Researcher: The target is a cupin domain-containing protein from Halobacteria: MPKVGIGVTDGPREATINRSEANPLLPEDGGMTVETVTPDELEAAESTPGVVRETVFETANNVMVRSRVAPGTTTGWHHHGDRHVYGYVIEGSGAVEYGSSGGETAETSTGEFFYISPGTVHRDINPTSEETVVLVNFVGTGPAVVNVDGPGAE

The starting antibody Fv is: VH: QVQLQQSGPRLVRPSQTLSLTCAISGDSVGRRLIVWSWIRQSPSRGLEWLGRTLYGSKWYNDYAVSVKSRITVNPDTSRNQFTLQLNSVTPEDTALYYCARQSYRGSGGAFDYWGQGTLVTVSS VL: QSALTQPASVSGSPGQSITISCTGTSSDIGLADNVSWYQQHPDKAPKVLLYDVTRRASGVSSRFSGSKSGNTASLTISGLQAEDQADYHCSSQNSGEHWVFGGGTKLTVL

Predicted structure:
Amino acid sequence: MPKVGIGVTDGPREATINRSEANPLLPEDGGMTVETVTPDELEAAESTPGVVRETVFETANNVMVRSRVAPGTTTGWHHHGDRHVYGYVIEGSGAVEYGSSGGETAETSTGEFFYISPGTVHRDINPTSEETVVLVNFVGTGPAVVNVDGPGAE
Amino acid sequence: QVQLQQSGPRLVRPSQTLSLTCAISGDSVGRRLIVWSWIRQSPSRGLEWLGRTLYGSKWYNDYAVSVKSRITVNPDTSRNQFTLQLNSVTPEDTALYYCARQSYRGSGGAFDYWGQGTLVTVSS
Amino acid sequence: QSALTQPASVSGSPGQSITISCTGTSSDIGLADNVSWYQQHPDKAPKVLLYDVTRRASGVSSRFSGSKSGNTASLTISGLQAEDQADYHCSSQNSGEHWVFGGGTKLTVL
Repeated sequence: MPKVGIGVTDGPREATINRSEANPLLPEDGGMTVETVTPDELEAAESTPGVVRETVFETANNVMVRSRVAPGTTTGWHHHGDRHVYGYVIEGSGAVEYGSSGGETAETSTGEFFYISPGTVHRDINPTSEETVVLVNFVGTGPAVVNVDGPGAE
Repeated sequence: QVQLQQSGPRLVRPSQTLSLTCAISGDSVGRRLIVWSWIRQSPSRGLEWLGRTLYGSKWYNDYAVSVKSRITVNPDTSRNQFTLQLNSVTPEDTALYYCARQSYRGSGGAFDYWGQGTLVTVSS
Repeated sequence: QSALTQPASVSGSPGQSITISCTGTSSDIGLADNVSWYQQHPDKAPKVLLYDVTRRASGVSSRFSGSKSGNTASLTISGLQAEDQADYHCSSQNSGEHWVFGGGTKLTVL
């Protein structure tokens, strides 16, 4: 993928959940609150070709996102900086290609979990004819997406 | 080593159904997210993707718009093969038919293994 | 009519470089990251040369290279050899999740 390494900033400027208090979790909660959101309340934040990201909750060190991956999508090569990525496939099937030569593949489908360590160059693939829906937590700070030209780039 | 072996009739009459089989060795038709496709080649149209089957959370089938109303691609896990059925054929369906595998394991979804090809003539 | 346009034929002499173009719409190739190229000798099935625009398949000589700019992908063959005489096909997965092919290019090595 000959993409420039311009990271797509995932930092939604506005809370994308109904006052779920993403960043305003400034101690007003003291751990005394429970917040919920329905799918209908989610709004698309930033998207890339083939992937729509909907911010569910955002705190100082975590952004929880529901990602909708269109049929036939292969993303560009990227990593998530210092963030740890924890994922769960709500519905559908997909694969992650990774490794220094791009030869490693991890497949997931409905009900399965995945983890991507900091700095791991990978790309995401939905080869099916239906949308794949994934819940993802980007744990840590810094840019959420750093685009690179290929599996040998860091 | 993955090998795709095709079989089926070479002569089909107009309005009948063309049926071809692709037997797989060295891989499994049901291996998750490996794509099994049919492609045909004619002098007038070159290579033309027709349709595919793949297993993920379920079986998925997708067909080219040009043949969607007449085509079925079916996997058969017990025989490790997949089939093409193309209904209501006309002479325009005369072509060299290939089955092929697509894999994202180091090939980016490209067609990395092909069957030997079957020349099918549609003629009265 | 093929979704992707390739020249019908190209020729070159041994040792030269040649380039084969593959052009389509934005949806058929311009937005695609998974452009692939195939070599096909007479009476043989196609064989993958490149995938993902620039990546060589296993065992493919570094004489084969690829690029894409806008709606046009290109295959370049350097140091032409007699065995490079074949048909060449491009392909991409368009935004409608279907694979489309070029019309093919016959390469003659003089």

Modeller: All structures and outcomes here come from computed predictions of the interface, not from binding measurements.

Researcher: Numbering sequentially along each chain, the first candidate has G to E at heavy-chain position 56, in CDR-H2. How does it fare?

Modeller: Predicted affinity rises sharply, and it becomes the reference, the design that later substitutions build on. The glycine only grazes target S93, whereas the glutamate makes a backbone hydrogen bond to S93 and rests against target P127 and T128. Filling that space may explain the gain, though other contacts move too. Heavy-chain R32 trades target S109 and E112 for the backbone of G94 and T108, heavy-chain Y60 gains a hydrogen bond to target E130, and heavy-chain L33 leaves target G94.

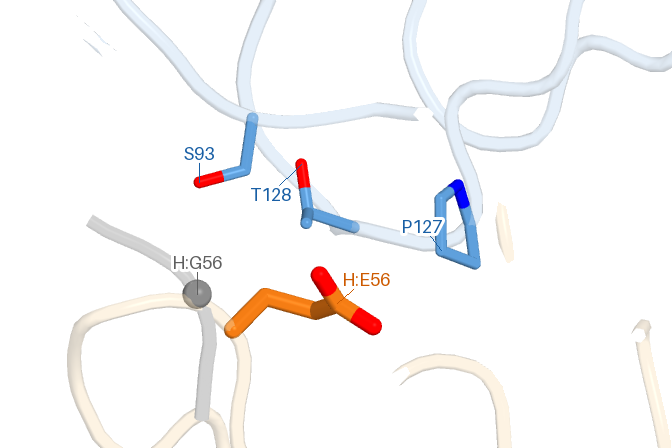
G to E at heavy-chain position 56, with the old residue gray, the new side chain orange and target S93, P127 and T128 blue. These views use one predicted model apiece and draw its polar contacts as dashes; some don't hold up in repeat predictions, and the text doesn't count them.

Researcher: What about L to T at heavy-chain position 33, in CDR-H1?

Modeller: It ranks far lower than the reference. Leucine lies against target A95, T105 and P127, while the threonine candidate has no reliable predicted placement. A shorter, more polar side chain probably cannot cover this largely nonpolar patch.

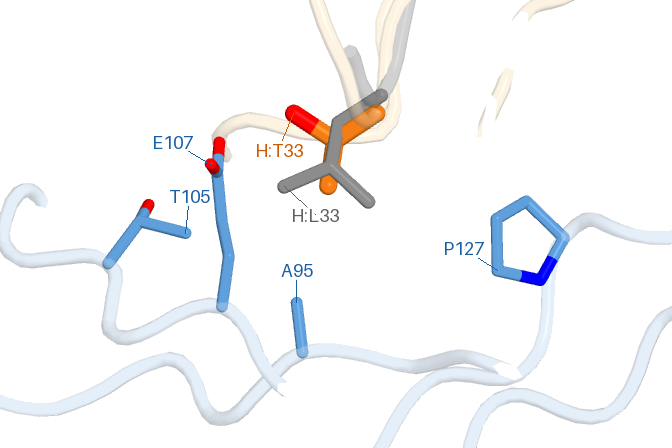
L to T at heavy-chain position 33, with target A95, T105, E107 and P127.

Researcher: And G to N at heavy-chain position 106, in CDR-H3?

Modeller: That is predicted to weaken binding. The glycine backbone hydrogen-bonds to target E97, but asparagine only brushes target E97 and G103. Heavy-chain Y60 also loses its hydrogen bond to target E130, although light-chain L31 picks up target P49. The loop may need glycine's small size or flexibility to approach closely.

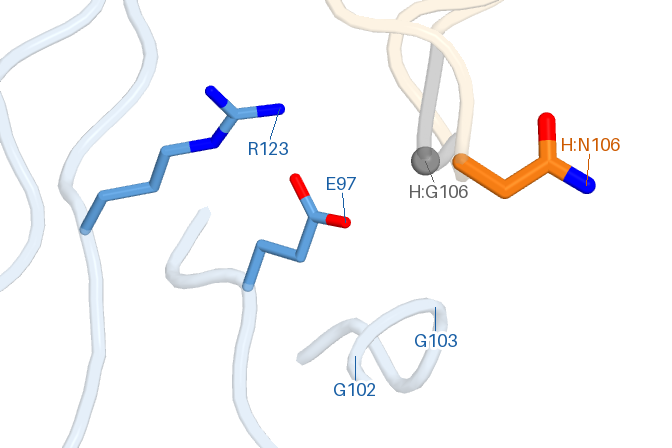
G to N at heavy-chain position 106, with target E97, G102, G103 and R123.

Researcher: What does N to L at light-chain position 34, in CDR-L1, do?

Modeller: It comes out ahead in the prediction and is carried into the reference. Asparagine hardly meets target T74, whereas leucine settles against it, plausibly because its hydrocarbon suits threonine's methyl group. Elsewhere, heavy-chain R105 gains a hydrogen bond to target T105, and heavy-chain G106 loses its bond to target E97.

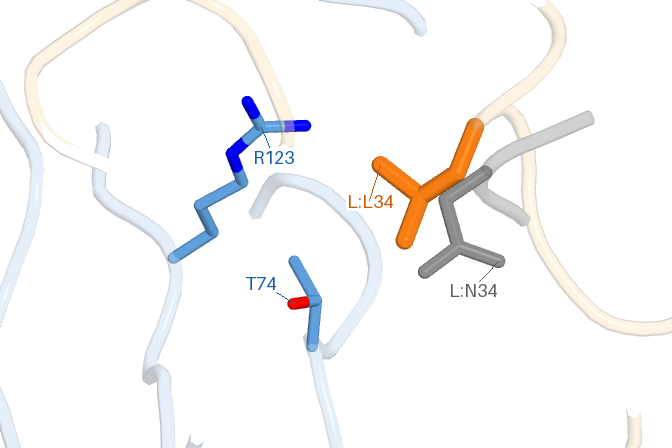
N to L at light-chain position 34, with target T74 and R123.

Researcher: How does S to E at heavy-chain position 57, in CDR-H2, compare?

Modeller: It is predicted to strengthen binding, making this candidate the new reference. Serine hydrogen-bonds to target S93. Glutamate lies along target S93, S109 and T110, and hydrogen-bonds to both the backbone and side chain of T110. Its longer reach to these polar groups is the likely benefit. The bond between heavy-chain G106 and target E97 returns, while heavy-chain L33 and R105 let go of target T105.

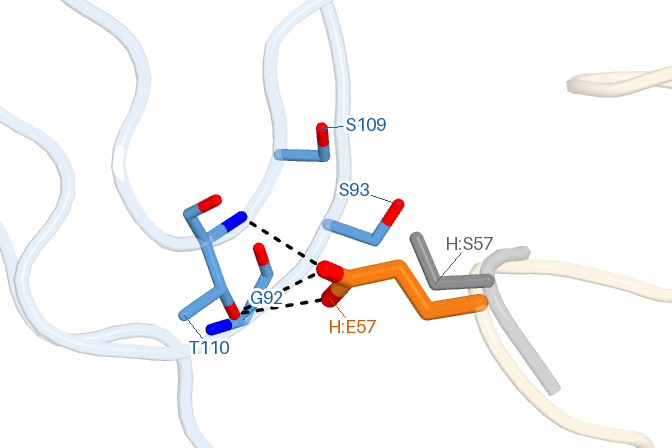
S to E at heavy-chain position 57, with target G92, S93, S109 and T110.

Researcher: What happens with R to Y at heavy-chain position 32, in CDR-H1?

Modeller: Predicted affinity falls steeply. In the reference, arginine hydrogen-bonds to target S93 and the backbone of G94 and T108, and sits against target E107 in a salt bridge. With tyrosine, the prediction finds no dependable binding arrangement. A rigid, neutral ring presumably cannot replace a flexible, positive side chain that donates hydrogen bonds in several directions.

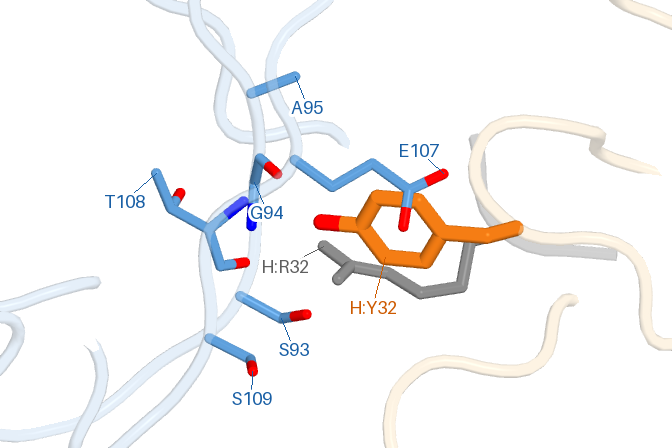
R to Y at heavy-chain position 32, laid onto the reference pose, with target S93, G94, A95, E107, T108 and S109.

Researcher: And R to P at heavy-chain position 105, in CDR-H3?

Modeller: This candidate comes out far behind in the prediction. Arginine's salt bridge with target E107 gives way to a proline contact with target T105, and heavy-chain R32, E56 and E57 each lose an interaction with target S93. Both the missing charge and proline's constraint on the backbone could contribute.

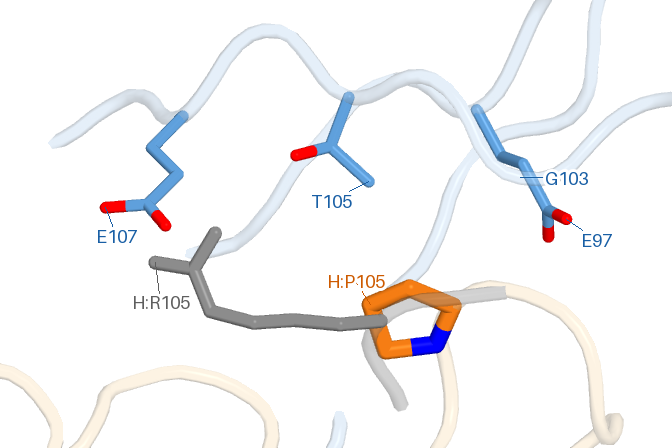
R to P at heavy-chain position 105, with target E97, G103, T105 and E107.

Researcher: Where does Q to V at light-chain position 93, in CDR-L3, rank?

Modeller: Much lower than the reference. Glutamine hydrogen-bonds to the backbone of target G72, while valine keeps no consistent contact with the target. The binder shifts, and heavy-chain G106 loses its bond to target E97. Glutamine's long, polar side chain may help fix the binder's orientation.

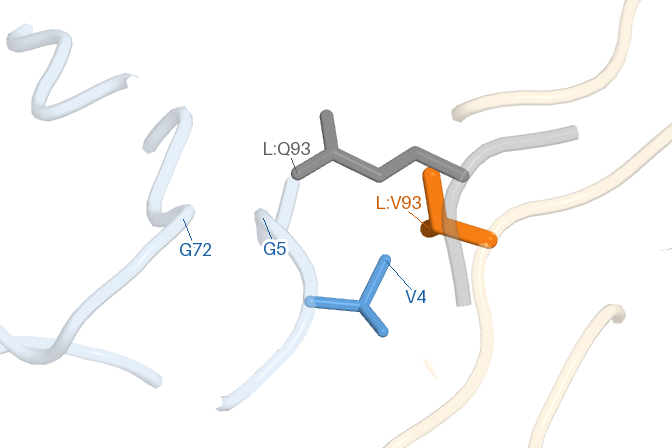
Q to V at light-chain position 93, with target V4, G5 and G72.

Researcher: What follows from Y to R at heavy-chain position 60, in CDR-H2?

Modeller: A large fall in predicted affinity. Tyrosine leans on target T128 and E130, and the arginine candidate cannot be placed with confidence. A positive charge near E130 might look attractive, but the ring's broad surface seems to matter more, and heavy-chain K58 already pairs with that glutamate.

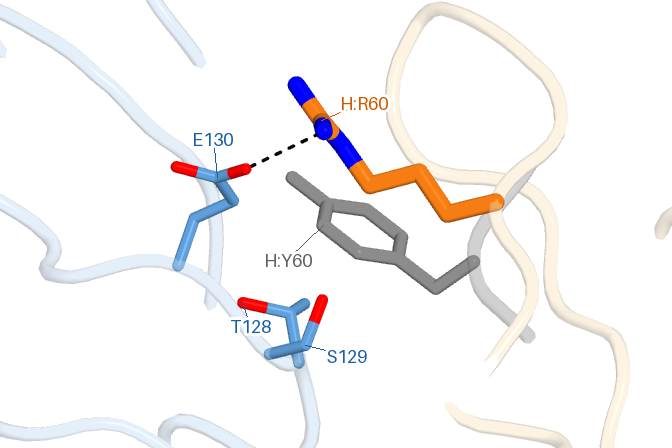
Y to R at heavy-chain position 60, with target T128, S129 and E130.

Researcher: How about E to R at heavy-chain position 57?

Modeller: It ranks lower, so glutamate stays. Arginine still contacts target S109, adds a hydrogen bond to it and bonds to the backbone of target T110. It gives up the bond to T110's side chain and the close fit against target S93 and T110. Length alone is apparently insufficient: glutamate seems to match these hydroxyl-bearing residues better than either arginine or serine.

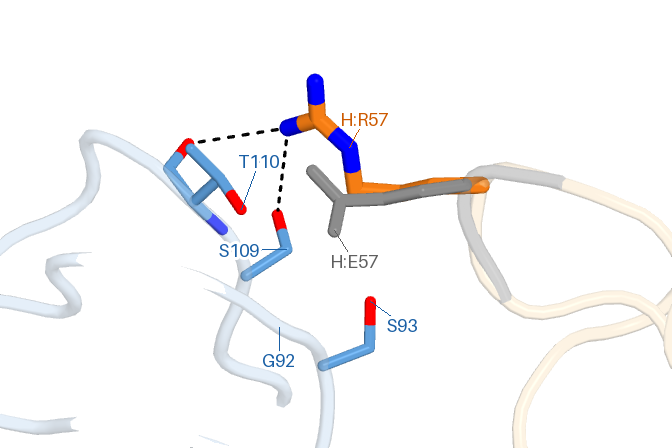
E to R at heavy-chain position 57, with target G92, S93, S109 and T110.

Researcher: And Y to L at heavy-chain position 104, in CDR-H3?

Modeller: Predicted affinity falls. Tyrosine spans target I125 and P127, but leucine reaches only P127. Heavy-chain L33 also slips off that proline, while heavy-chain Y60 gains contact with target S129. The aromatic ring probably covers this nonpolar surface more fully.

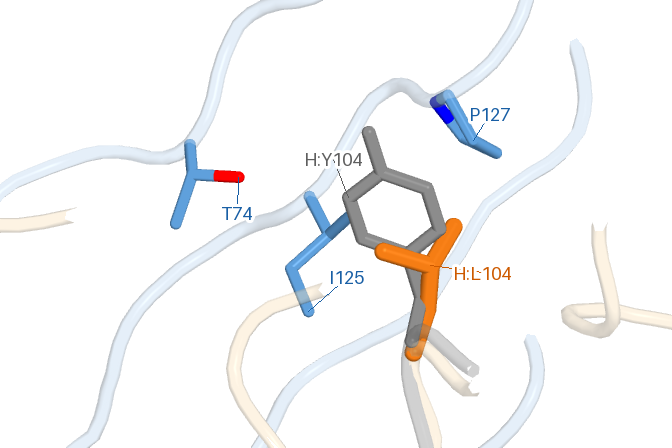
Y to L at heavy-chain position 104, with target T74, I125 and P127.

Researcher: What does G to S at heavy-chain position 108, also in CDR-H3, do?

Modeller: It comes out behind in the prediction. Glycine scarcely reaches target R123, and serine forms a hydrogen bond with it. However, heavy-chain L33 loses target P127, and heavy-chain G106 loses its bond to target E97. Even a small side chain may disturb the loop enough to outweigh a new bond.

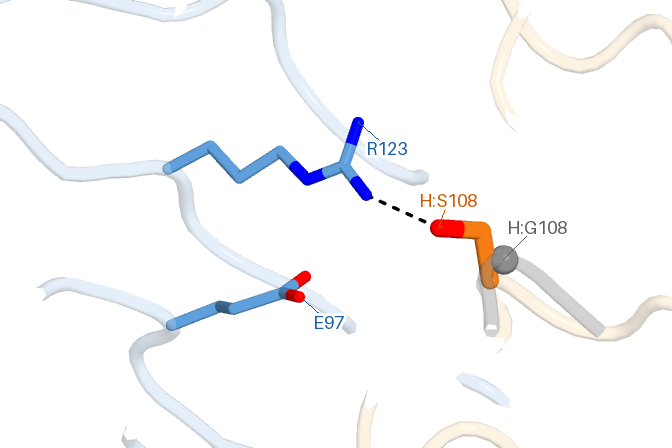
G to S at heavy-chain position 108, with target E97 and R123.

Researcher: How does R to K at heavy-chain position 52, in CDR-H2, fare?

Modeller: It is predicted to weaken binding greatly. Arginine hydrogen-bonds to the backbone of target P127, which lysine merely skims. Heavy-chain E57 loses its close fit and backbone bond with target T110, and heavy-chain D62 its bond to target S129, although light-chain E97 gains contact with target G72. Since the charge is unchanged, arginine's reach and hydrogen-bond geometry are probably what count.

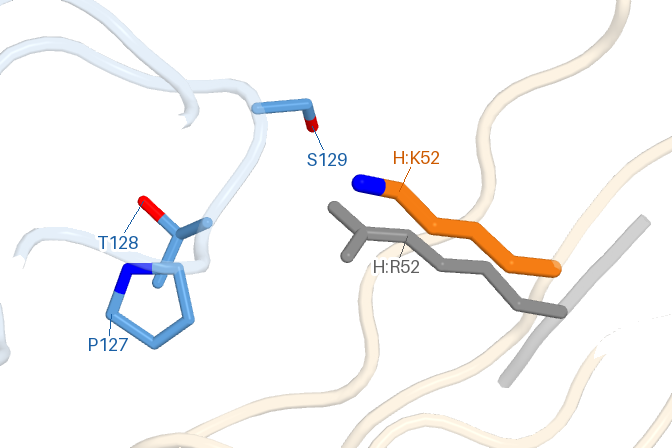
R to K at heavy-chain position 52, with target P127, T128 and S129.

Researcher: What about L to W at heavy-chain position 33?

Modeller: That candidate ranks far lower. The reference leucine fits against target A95 and P127, whereas tryptophan yields no trustworthy model of the complex. It may simply be too bulky. Together with the threonine result, this suggests a site suited to a medium-sized nonpolar side chain.

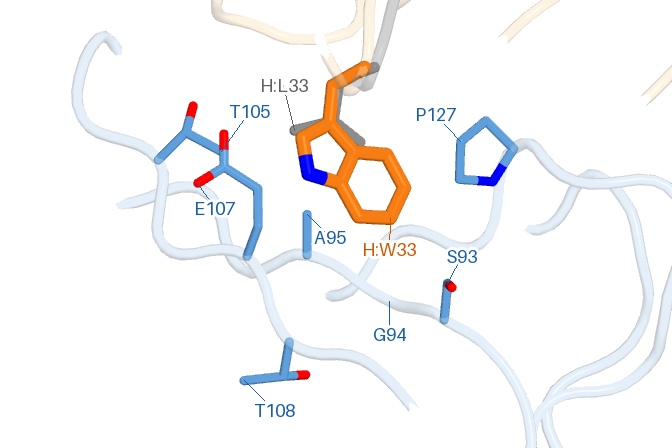
L to W at heavy-chain position 33, with target S93, G94, A95, T105, E107, T108 and P127.

Researcher: And R to N at heavy-chain position 32?

Modeller: Predicted affinity falls. Arginine's salt bridge with target E107 and its bonds to target S93, G94 and T108 give way to a glancing contact with E107. Heavy-chain L33 now meets that glutamate. At target S93, heavy-chain E56 loses its hydrogen bond, and heavy-chain E57 swaps close packing for a hydrogen bond. Asparagine costs less than tyrosine, perhaps because it is easier to accommodate, but neither supplies arginine's charge.

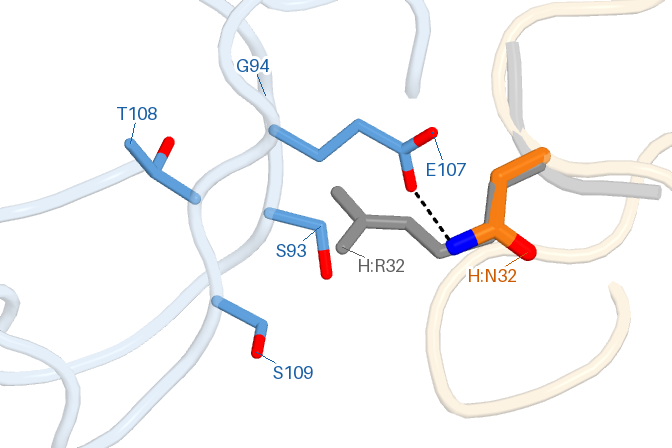
R to N at heavy-chain position 32, with target S93, G94, E107, T108 and S109.

Researcher: Which design ranks highest overall?

Modeller: The reference carrying G to E at heavy-chain position 56, S to E at heavy-chain position 57 and N to L at light-chain position 34. It ranks far higher than the start, and its interface is predicted with confidence.

Its sequence is: VH: QVQLQQSGPRLVRPSQTLSLTCAISGDSVGRRLIVWSWIRQSPSRGLEWLGRTLYEEKWYNDYAVSVKSRITVNPDTSRNQFTLQLNSVTPEDTALYYCARQSYRGSGGAFDYWGQGTLVTVSS VL: QSALTQPASVSGSPGQSITISCTGTSSDIGLADLVSWYQQHPDKAPKVLLYDVTRRASGVSSRFSGSKSGNTASLTISGLQAEDQADYHCSSQNSGEHWVFGGGTKLTVL

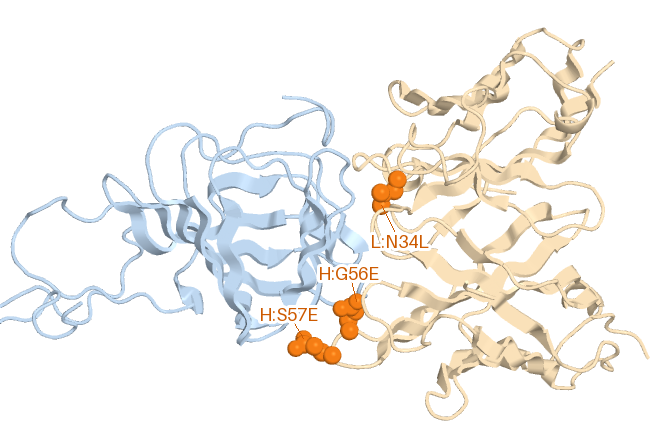
The whole final complex, with the target pale blue, the binder pale orange and the side chains that differ from the start as orange spheres.

Researcher: What does this target want from a binder?

Modeller: The predictions favor arginines at heavy-chain positions 32 and 105, facing target E107, and at heavy-chain position 52, reaching the backbone of target P127. Around that proline they prefer a medium-sized nonpolar residue, heavy-chain L33, and an aromatic one, heavy-chain Y104, with the ring of heavy-chain Y60 over target T128 and E130. Glutamates at heavy-chain positions 56 and 57 suit the serine- and threonine-rich surface around target S93. Light-chain L34 supplies nonpolar contact with target T74, and light-chain Q93 a polar link to the backbone of target G72.

They also favor keeping glycine at heavy-chain positions 106 and 108. They disfavor proline at heavy-chain position 105, a much smaller or larger residue at heavy-chain position 33, loss of those tyrosine rings, and replacement of those arginines, even by lysine at heavy-chain position 52.